The target is a (4Fe-4S)-binding protein from Syntrophobacterales bacterium CG23_combo_of_CG06-09_8_20_14_all_48_27.

Target sequence: MKGSDFCLLVTEPTPFGLNDLKLAVEMVRKLGVPLGVLINCSDIGDRKVWQYCEIEKIPLLMEIPFERRIAVAYSKGVPLVEEIPEYRKRFQDLYCHMENKVREKSE

Starting nanobody (VHH), numbered sequentially along the chain: EVQLVESGGGLVQPGGSLRLSCVGSGRMSDYAYMGWYRQAPGQEPEFLARILVGGTIRYADSVKGRFTISRDLAKSTVYLQMDYLKPEDTAVYYCNAQDLLEGDIAWGQGTQVTVSS

The two are predicted to dock like this:
């Protein structure tokens, strides 16, 4: 039996980041895919993204400070994460961990 | 279901230190984060610190430099080291944890910390 996929949503603590996150969460939830959030530039901006995640029961998995920010591009409103060597292993480990946990749950 | 048990609270004089512990019923890898809050009578709950599964640590500005969060993965335990305590640190201290997949947040029963001469 196939396990479930996992979706890691990347956002920033800005009004645009919050609005984009809300839209992405709505989309991913309609697909029935488990999701979690990574907050880029986490040490600047406001706290509204954290509040939103708390209210919506969205797992907060990782924060990246502005000095170490990852490149984010948008395709059809969905953030794309550019590979950054410093964080490559951390992202791979997080994805593998989440995939394993999702698979364990569905078994 | 996550069960959290805090310990280490008590009475301490101003300038003193305490180390709080929080033991979770699951593996540390089952949580998106674990963290600490406190609440004094008549006040809103205050975020203090959290450590995320991805390794990031965040502190509230009010305690940065005085409080240190850490964890022992083998024991599924998170700690809050509190140094140079002040009377205004008097509160009930709560541990919390977020389930990695469901996002539900569980809370411990709290442990009283009192800073007084």
């Amino acid at each position: 039996m196939k396990g479930s996929d996992f979706c890691l949503l990347v956002t920033e603590p800005t009004p645009f980041g919050l609005n984009d996150l809300k839209l992405a969460v709505e989309m991913v939830r309609k697909l029935g895919v488990p999701l979690g959030v990574l907050i880029n530039c986490s040490d600047i901006g406001d706290r509204k993204v954290w509040q939103y995640c708390e209210i919506e029961k969205i797992p907060l998995l990782m924060e990246i400070p502005f000095e170490r920010r990852i490149a984010v591009a948008y395709s059809k409103g969905v953030p794309l994460v550019e590979e950054i060597p410093e964080y490559r292993k951390r992202f791979q480990d997080l994805y593998c961990h989440m995939e394993n946990k999702v698979r364990e749950k569905s078994e | 279901e996550v069960q959290l048990v805090e310990s280490g609270g008590g009475l301490v004089q101003p300038g003193g230190s305490l180390r709080l512990s929080c033991v979770g019923s699951g593996r540390m890898s089952d949580y998106a984060y674990m963290g600490w809050y406190r609440q004094a009578p008549g006040q809103e709950p205050e975020f203090l610190a959290r450590i995320l599964v991805g390794g990031t640590i965040r502190y509230a500005d009010s305690v940065k430099g005085r409080f240190t969060i850490s964890r022992d993965l083998a024991k599924s335990t998170v700690y809050l080291q509190m140094d140079y305590l002040k009377p205004e640190d008097t509160a009930v201290y709560y541990c919390n944890a977020q389930d990695l997949l469901e996002g539900d947040i569980a809370w411990g029963q709290g442990t009283q910390v009192t800073v007084s001469s």

Every structure and binding outcome described here comes from computation, not from experiment.

## Mutant 1: G54Y+L101Y

In the binder's CDR2, the backbone of Gly54 hydrogen-bonds to target Leu61 and Arg90, while Leu101 in CDR3 lies against target Lys101, Val102 and Lys105. Swapping both for tyrosine is predicted to weaken binding severely. No reliable bound arrangement emerges. A bulky ring may crowd either site, but the two effects cannot be separated.

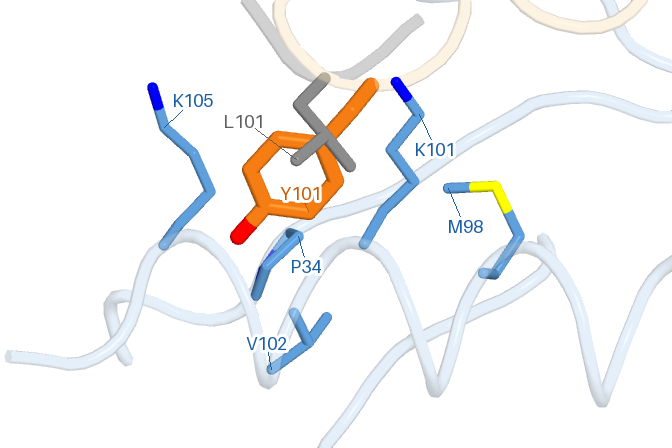
L101Y near target Lys101, Val102 and Lys105, with the old side chain gray, the new one orange and target residues blue. The close-ups each come from a single predicted structure, whose polar contacts are dashed; the description keeps to bonds found in a majority of the models.

## Mutant 2: R27Q+R58D+L100W

Binder Arg27 (CDR1) and Arg58 (CDR2) form salt bridges with target Glu104 and Glu63, respectively, and binder Leu100 (CDR3) rests on target Met98 and Lys101. The modelled interface deteriorates sharply, leaving the nanobody's placement uncertain. Aspartate may repel target Glu63, and tryptophan may be too large for the leucine's place.

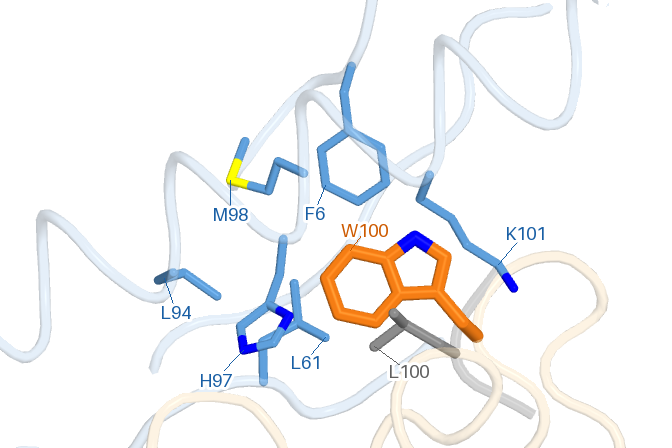
L100W among target Leu61, Leu94, His97, Met98 and Lys101.

## Mutant 3: D30L+G103F

The binder's Asp30 in CDR1 pairs with target Lys101, whereas its Gly103 in CDR3 only grazes target Lys57 and Pro59. These swaps are predicted to be highly damaging, and the mutant has no convincing fit. Leucine cannot supply the salt bridge, and phenylalanine may strain a loop that relies on glycine's flexibility.

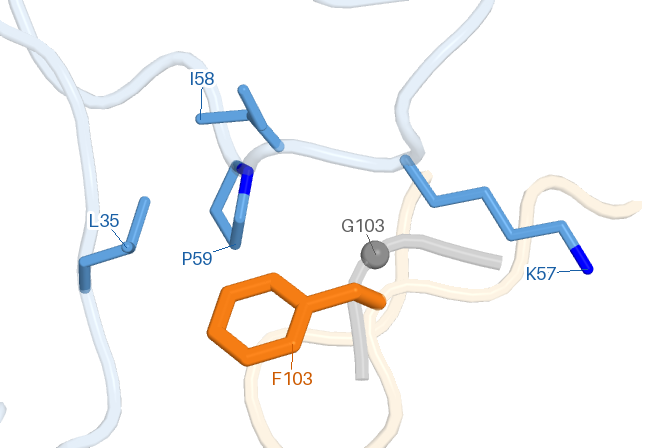
G103F overlaid on the parent's pose, near target Lys57, Ile58 and Pro59.

## Mutant 4: E102Y+G103A+I105V

All three swaps fall in the binder's CDR3, where Glu102 pairs with target Lys105, Gly103 skims the surface and Ile105 leans on target Glu54. Together they are predicted to diminish binding greatly. New contacts cannot be assigned, though the missing charge and a less pliable loop are plausible causes.

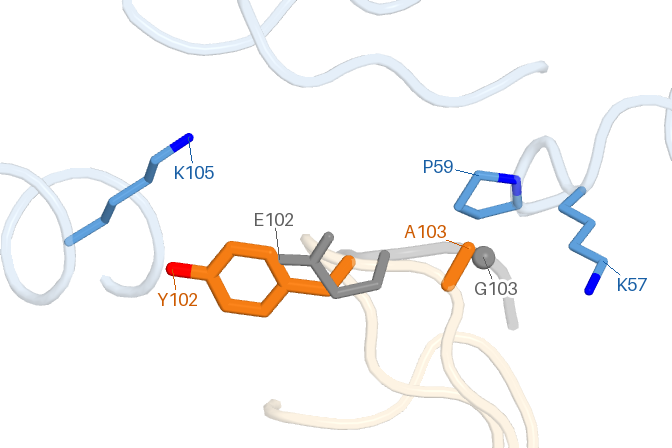
G103A and E102Y with target Lys57, Pro59 and Lys105.

## Mutant 5: G54R+D99S

Binder Gly54 meets target Leu61 and Arg90 through its backbone, and binder Asp99 in CDR3 scarcely reaches target Pro59. With arginine and serine in their places, the modelled interface improves, and this mutant becomes the parent.

Arg54 trades the backbone hydrogen bonds for contact with target Leu94. Nearby, binder Val53 moves from target Leu61 to His97, binder Arg50 meets target Leu60, and binder Thr56 releases target Glu63. Since Ser99 stays peripheral, the arginine's reach to the target helix is the likelier source of the gain, although neither swap is tested alone.

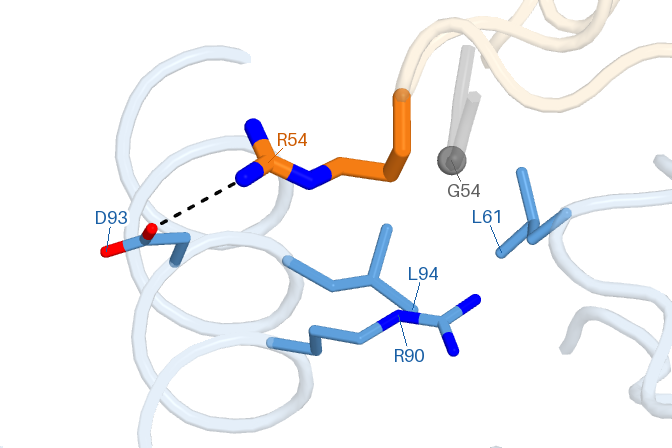
G54R with target Leu61, Arg90, Asp93 and Leu94.

## Mutant 6: S29D+L52F

Ser29 in the binder's CDR1 hydrogen-bonds to target Lys101 and, through its backbone, to target His97. Leu52 in CDR2 covers the target stretch from Leu60 to Glu63. The pair of swaps is predicted to strengthen binding, and both pass into the new parent.

Asp29 keeps the backbone bond, presses against target His97 and forms a salt bridge with target Lys101, while Phe52 covers the same stretch as leucine did. Among other adjustments, binder Thr56 meets target Arg90 and binder Arg27 loses its bridge to target Glu104. Charge pairing, the broader aromatic surface or both could account for the gain.

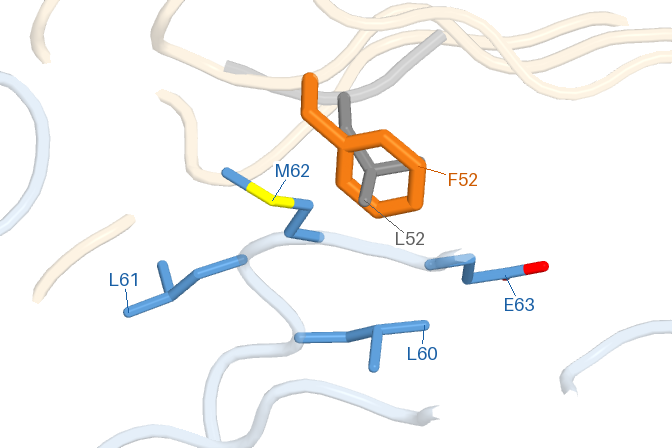
L52F against target Leu60, Leu61, Met62 and Glu63.

## Mutant 7: D29S+R58N

In the parent, Asp29 pairs with target Lys101 and Arg58 with target Glu63. Making both neutral is predicted to weaken binding markedly. Ser29 hardly reaches target His97 and Lys101, and Asn58 holds target Glu63 by a hydrogen bond in place of a salt bridge. Binder Arg54 also slips off target Leu94. Giving up charge pairs in separate loops probably loosens the whole fit.

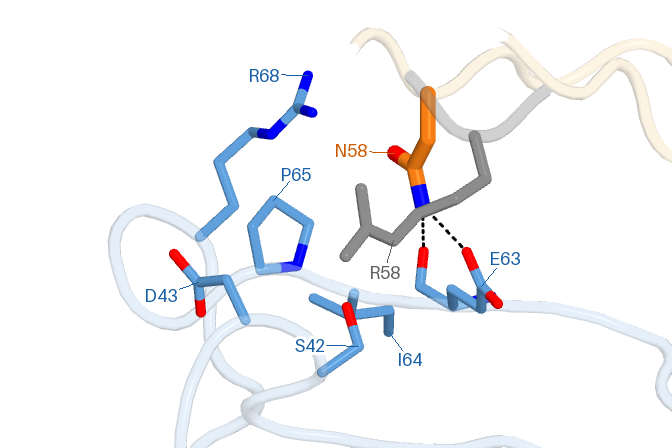
R58N near target Ser42, Asp43, Glu63 and Pro65.

## Mutant 8: D29E+Y33W+L101T

In the binder's CDR1, Asp29 engages target His97 and Lys101, and Tyr33 rests on target Leu60. Binder Leu101 lies along target Lys101 and Lys105. After the three swaps, the modelled interface deteriorates badly.

Glu29 retains target His97 but makes no salt bridge in this mutant, Trp33 stays on target Leu60, and Thr101 merely brushes target Lys105. The short, polar threonine may be a poor substitute for leucine against the lysines' hydrocarbon stems, though the other swaps could contribute.

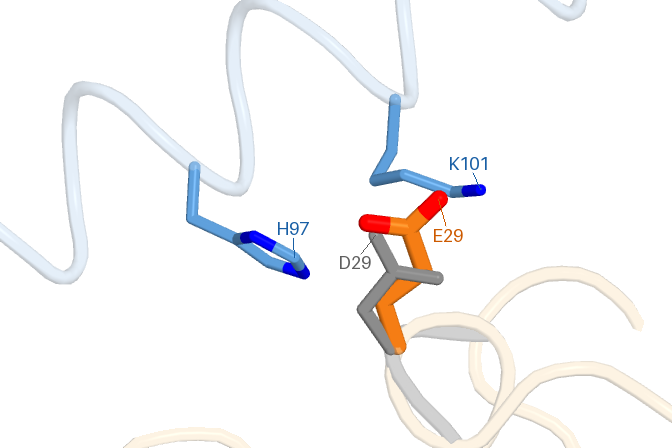
D29E beside target His97 and Lys101.

## Mutant 9: D30Q+L100G

Binder Asp30 pairs with the charged tip of target Lys101, and binder Leu100 nestles against that lysine and target Met98. This combination is predicted to be severely damaging, with no dependable model of the complex. Removing a charge and a hydrophobic side chain around the same lysine is the likely cost.

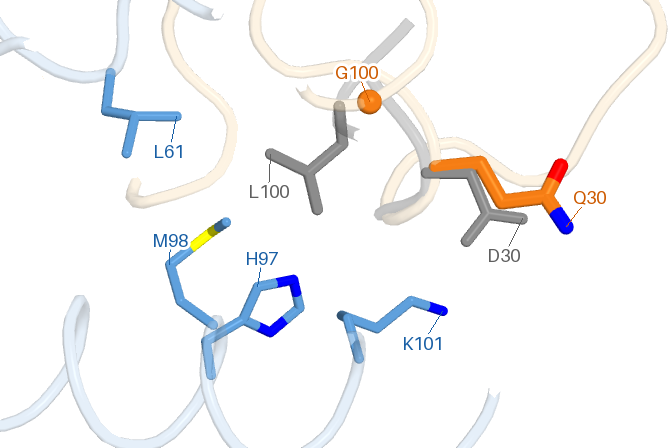
L100G and D30Q overlaid on the parent's pose, with target His97, Met98 and Lys101.

## Mutant 10: F52M+E102F

The parent's Phe52 spans target Leu60 to Glu63, and its Glu102 bridges to target Lys105. The swaps are predicted to diminish binding steeply, and the contacts become uncertain. Because the aliphatic leucine also serves at binder position 52, the lost salt bridge is a stronger suspect than methionine.

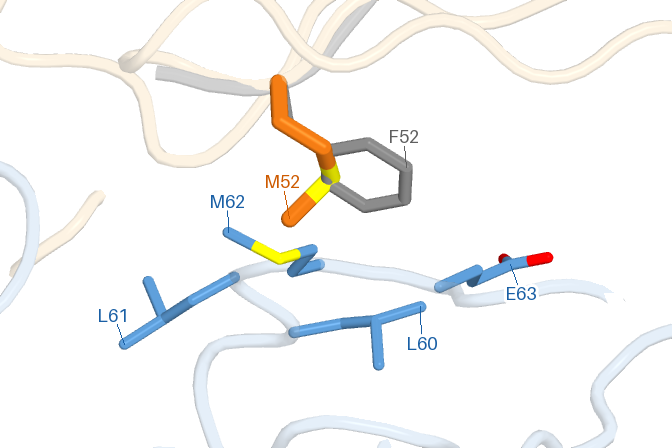
F52M overlaid on the parent's pose, against target Leu60 to Glu63.

## Mutant 11: D29E+R54L

Binder Asp29 contacts target His97 and Lys101. In the current parent, Arg54 lies on target Leu94 and His97, hydrogen-bonds to that histidine and pairs with target Asp93. The swaps are predicted to be tolerated, with essentially no change, so the parent is retained.

Glu29 keeps the salt bridge to target Lys101, and Leu54 sits against target Asp93, Leu94 and His97. Nonpolar contact may therefore matter more than charge at binder position 54, unless gains elsewhere, such as binder Arg27's restored bridge to target Glu104, mask a loss.

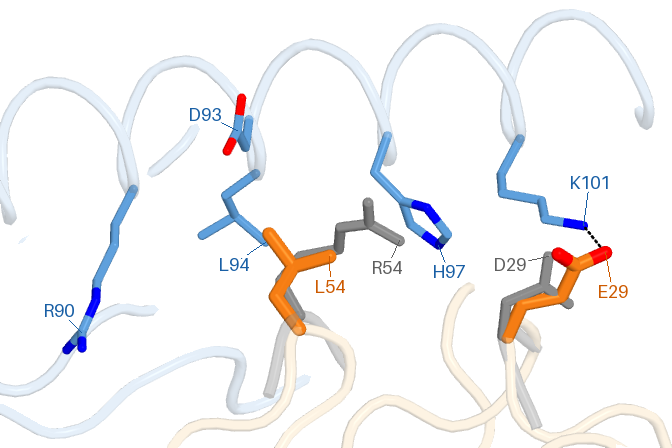
R54L and D29E with target Asp93, Leu94, His97 and Lys101.

## Mutant 12: D29E+Y31L+T56D

Binder Asp29 pairs with target Lys101, its CDR1 neighbour Tyr31 has no lasting target contact, and Thr56 in CDR2 touches target Arg90. Together the swaps are predicted to boost binding, and all three are carried forward.

Asp56 forms a salt bridge with target Arg90, Glu29 both pairs with and lies along target Lys101, and Leu31 still finds no steady partner. Binder Arg50 and Leu101 regain target Leu60 and Val102, respectively. The new charge pair is the most direct explanation, but its share is not isolated.

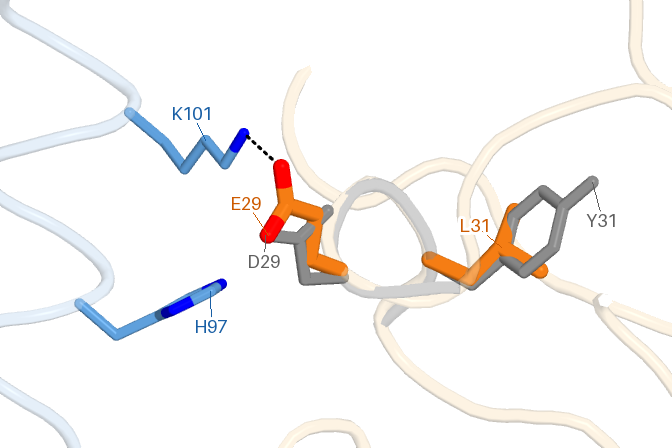
D29E and Y31L with target His97 and Lys101.

## Mutant 13: E29L+Q98I+E102T

The parent's Glu29 and Glu102 pair with target Lys101 and Lys105, respectively. Its Gln98 in CDR3 sits on target Pro59 and hydrogen-bonds to the backbone of target Ile58 and Leu60. Here the modelled interface deteriorates drastically, and no clear binding mode remains. The new side chains cannot reproduce those salt bridges or the glutamine's hydrogen bonds, which probably explains the loss.

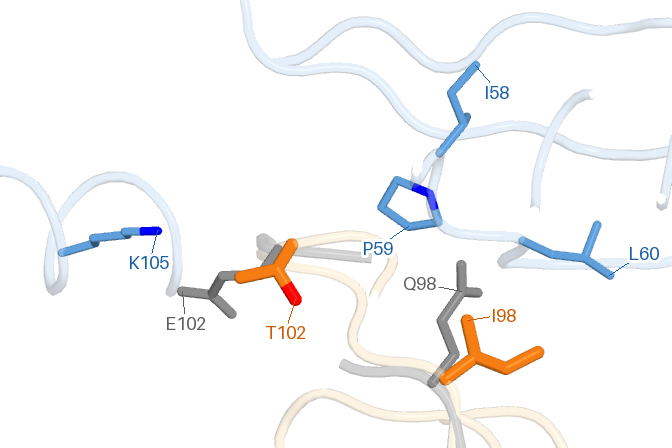
Q98I and E102T overlaid on the parent's pose, with target Ile58, Pro59, Leu60 and Lys105.

## Mutant 14: D56Q+E102D

Binder Asp56 bridges to target Arg90, and binder Glu102 to target Lys105. Changing both is predicted to weaken binding. Gln56 instead hydrogen-bonds to the backbone of target Glu63, while Asp102 makes only glancing contact with target Lys57. Both salt bridges disappear, apparently one for lack of charge and the other for lack of reach.

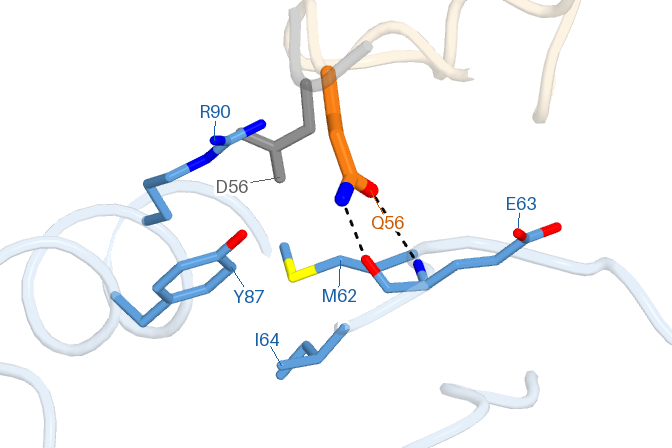
D56Q near target Met62, Glu63 and Arg90.

## Mutant 15: F52D+G103D

Aspartate replaces binder Phe52, which covers target Leu60 to Glu63, and binder Gly103, which just brushes target Lys57. The result is predicted to be very damaging, and the nanobody cannot be placed reliably. Burying a carboxylate on a largely nonpolar stretch beside target Glu63 is probably costly, and losing the glycine may add to the penalty.

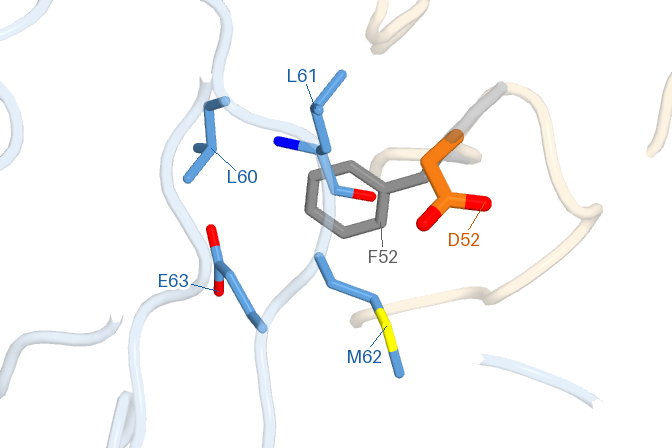
F52D overlaid on the parent's pose, beside target Leu60 to Glu63.

## Mutant 16: A32V+L100S+G103W

Ala32 in the binder's CDR1 abuts target Pro59. In CDR3, Leu100 contacts target Met98 and Lys101, and Gly103 lies near target Lys57. These swaps are predicted to diminish binding heavily, leaving no trustworthy contacts to inspect. Serine gives up hydrophobic surface, while valine and tryptophan may crowd the target loop around Pro59.

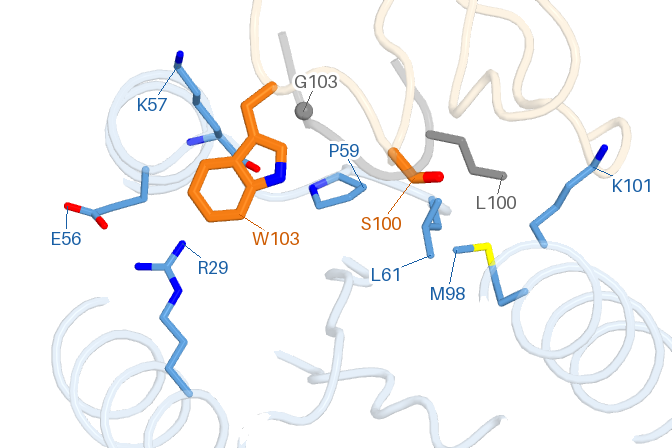
G103W and L100S overlaid on the parent's pose, with target Lys57, Pro59, Met98 and Lys101.

## Mutant 17: R27H+F52E+G103T

Binder Arg27 sits near the like charge of target Lys101, binder Phe52 lies over target Leu60 to Glu63, and binder Gly103 grazes target Lys57. With all three replaced, the modelled interface deteriorates profoundly and has no settled geometry. Any relief from removing the arginine seems outweighed by an acid in the phenylalanine's place, a branched residue in the glycine's, or both.

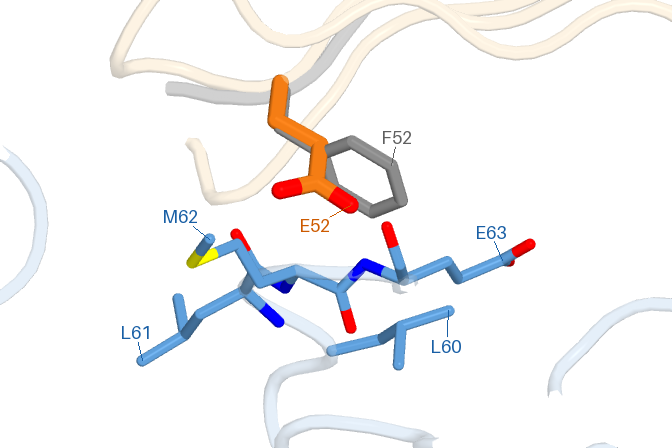
F52E overlaid on the parent's pose, facing target Leu60 to Glu63.

## The resulting design

The best design is mutant 12, which carries S29E+Y31L+L52F+G54R+T56D+D99S relative to the start. It is predicted to bind far better than the starting nanobody, and its interface is modelled with confidence.

Final sequence: EVQLVESGGGLVQPGGSLRLSCVGSGRMEDLAYMGWYRQAPGQEPEFLARIFVRGDIRYADSVKGRFTISRDLAKSTVYLQMDYLKPEDTAVYYCNAQSLLEGDIAWGQGTQVTVSS

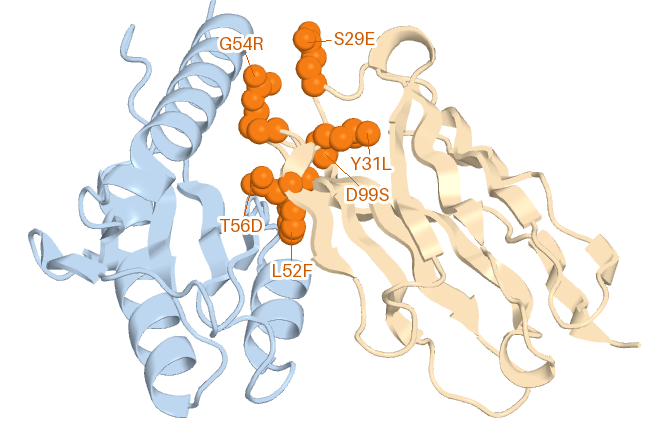
The whole final complex, with the target pale blue, the binder pale orange and side chains that differ from the start as orange spheres.

## What this target wants

The predictions favor nonpolar contact supported by well-placed acids, although every mutant combines swaps and each position's role is therefore an inference. Binder position 52 suits a hydrophobic side chain, phenylalanine in the best design, over target Leu60 to Glu63. Binder Leu100 and Leu101 cover the target helix at Met98, Lys101, Val102 and Lys105, and either arginine or leucine at binder position 54 reaches target Leu94 and His97.

The favored acids are aspartate or glutamate at binder position 29 and Asp30 for target Lys101, binder Asp56 for target Arg90, and the longer binder Glu102 for target Lys105. The best models also keep binder Gln98 against the target backbone at Ile58 and Leu60, and binder Arg58 beside target Glu63. Binder Asp104 pairs with target Lys57 but is never varied.

The predictions argue against acids at binder position 52, neutralizing the paired acids, shortening Glu102, and replacing the CDR3 leucines with small residues or bulky aromatics. Binder Gly103 is also best left alone: it makes little contact, yet every mutant that replaces it is predicted to bind far more weakly.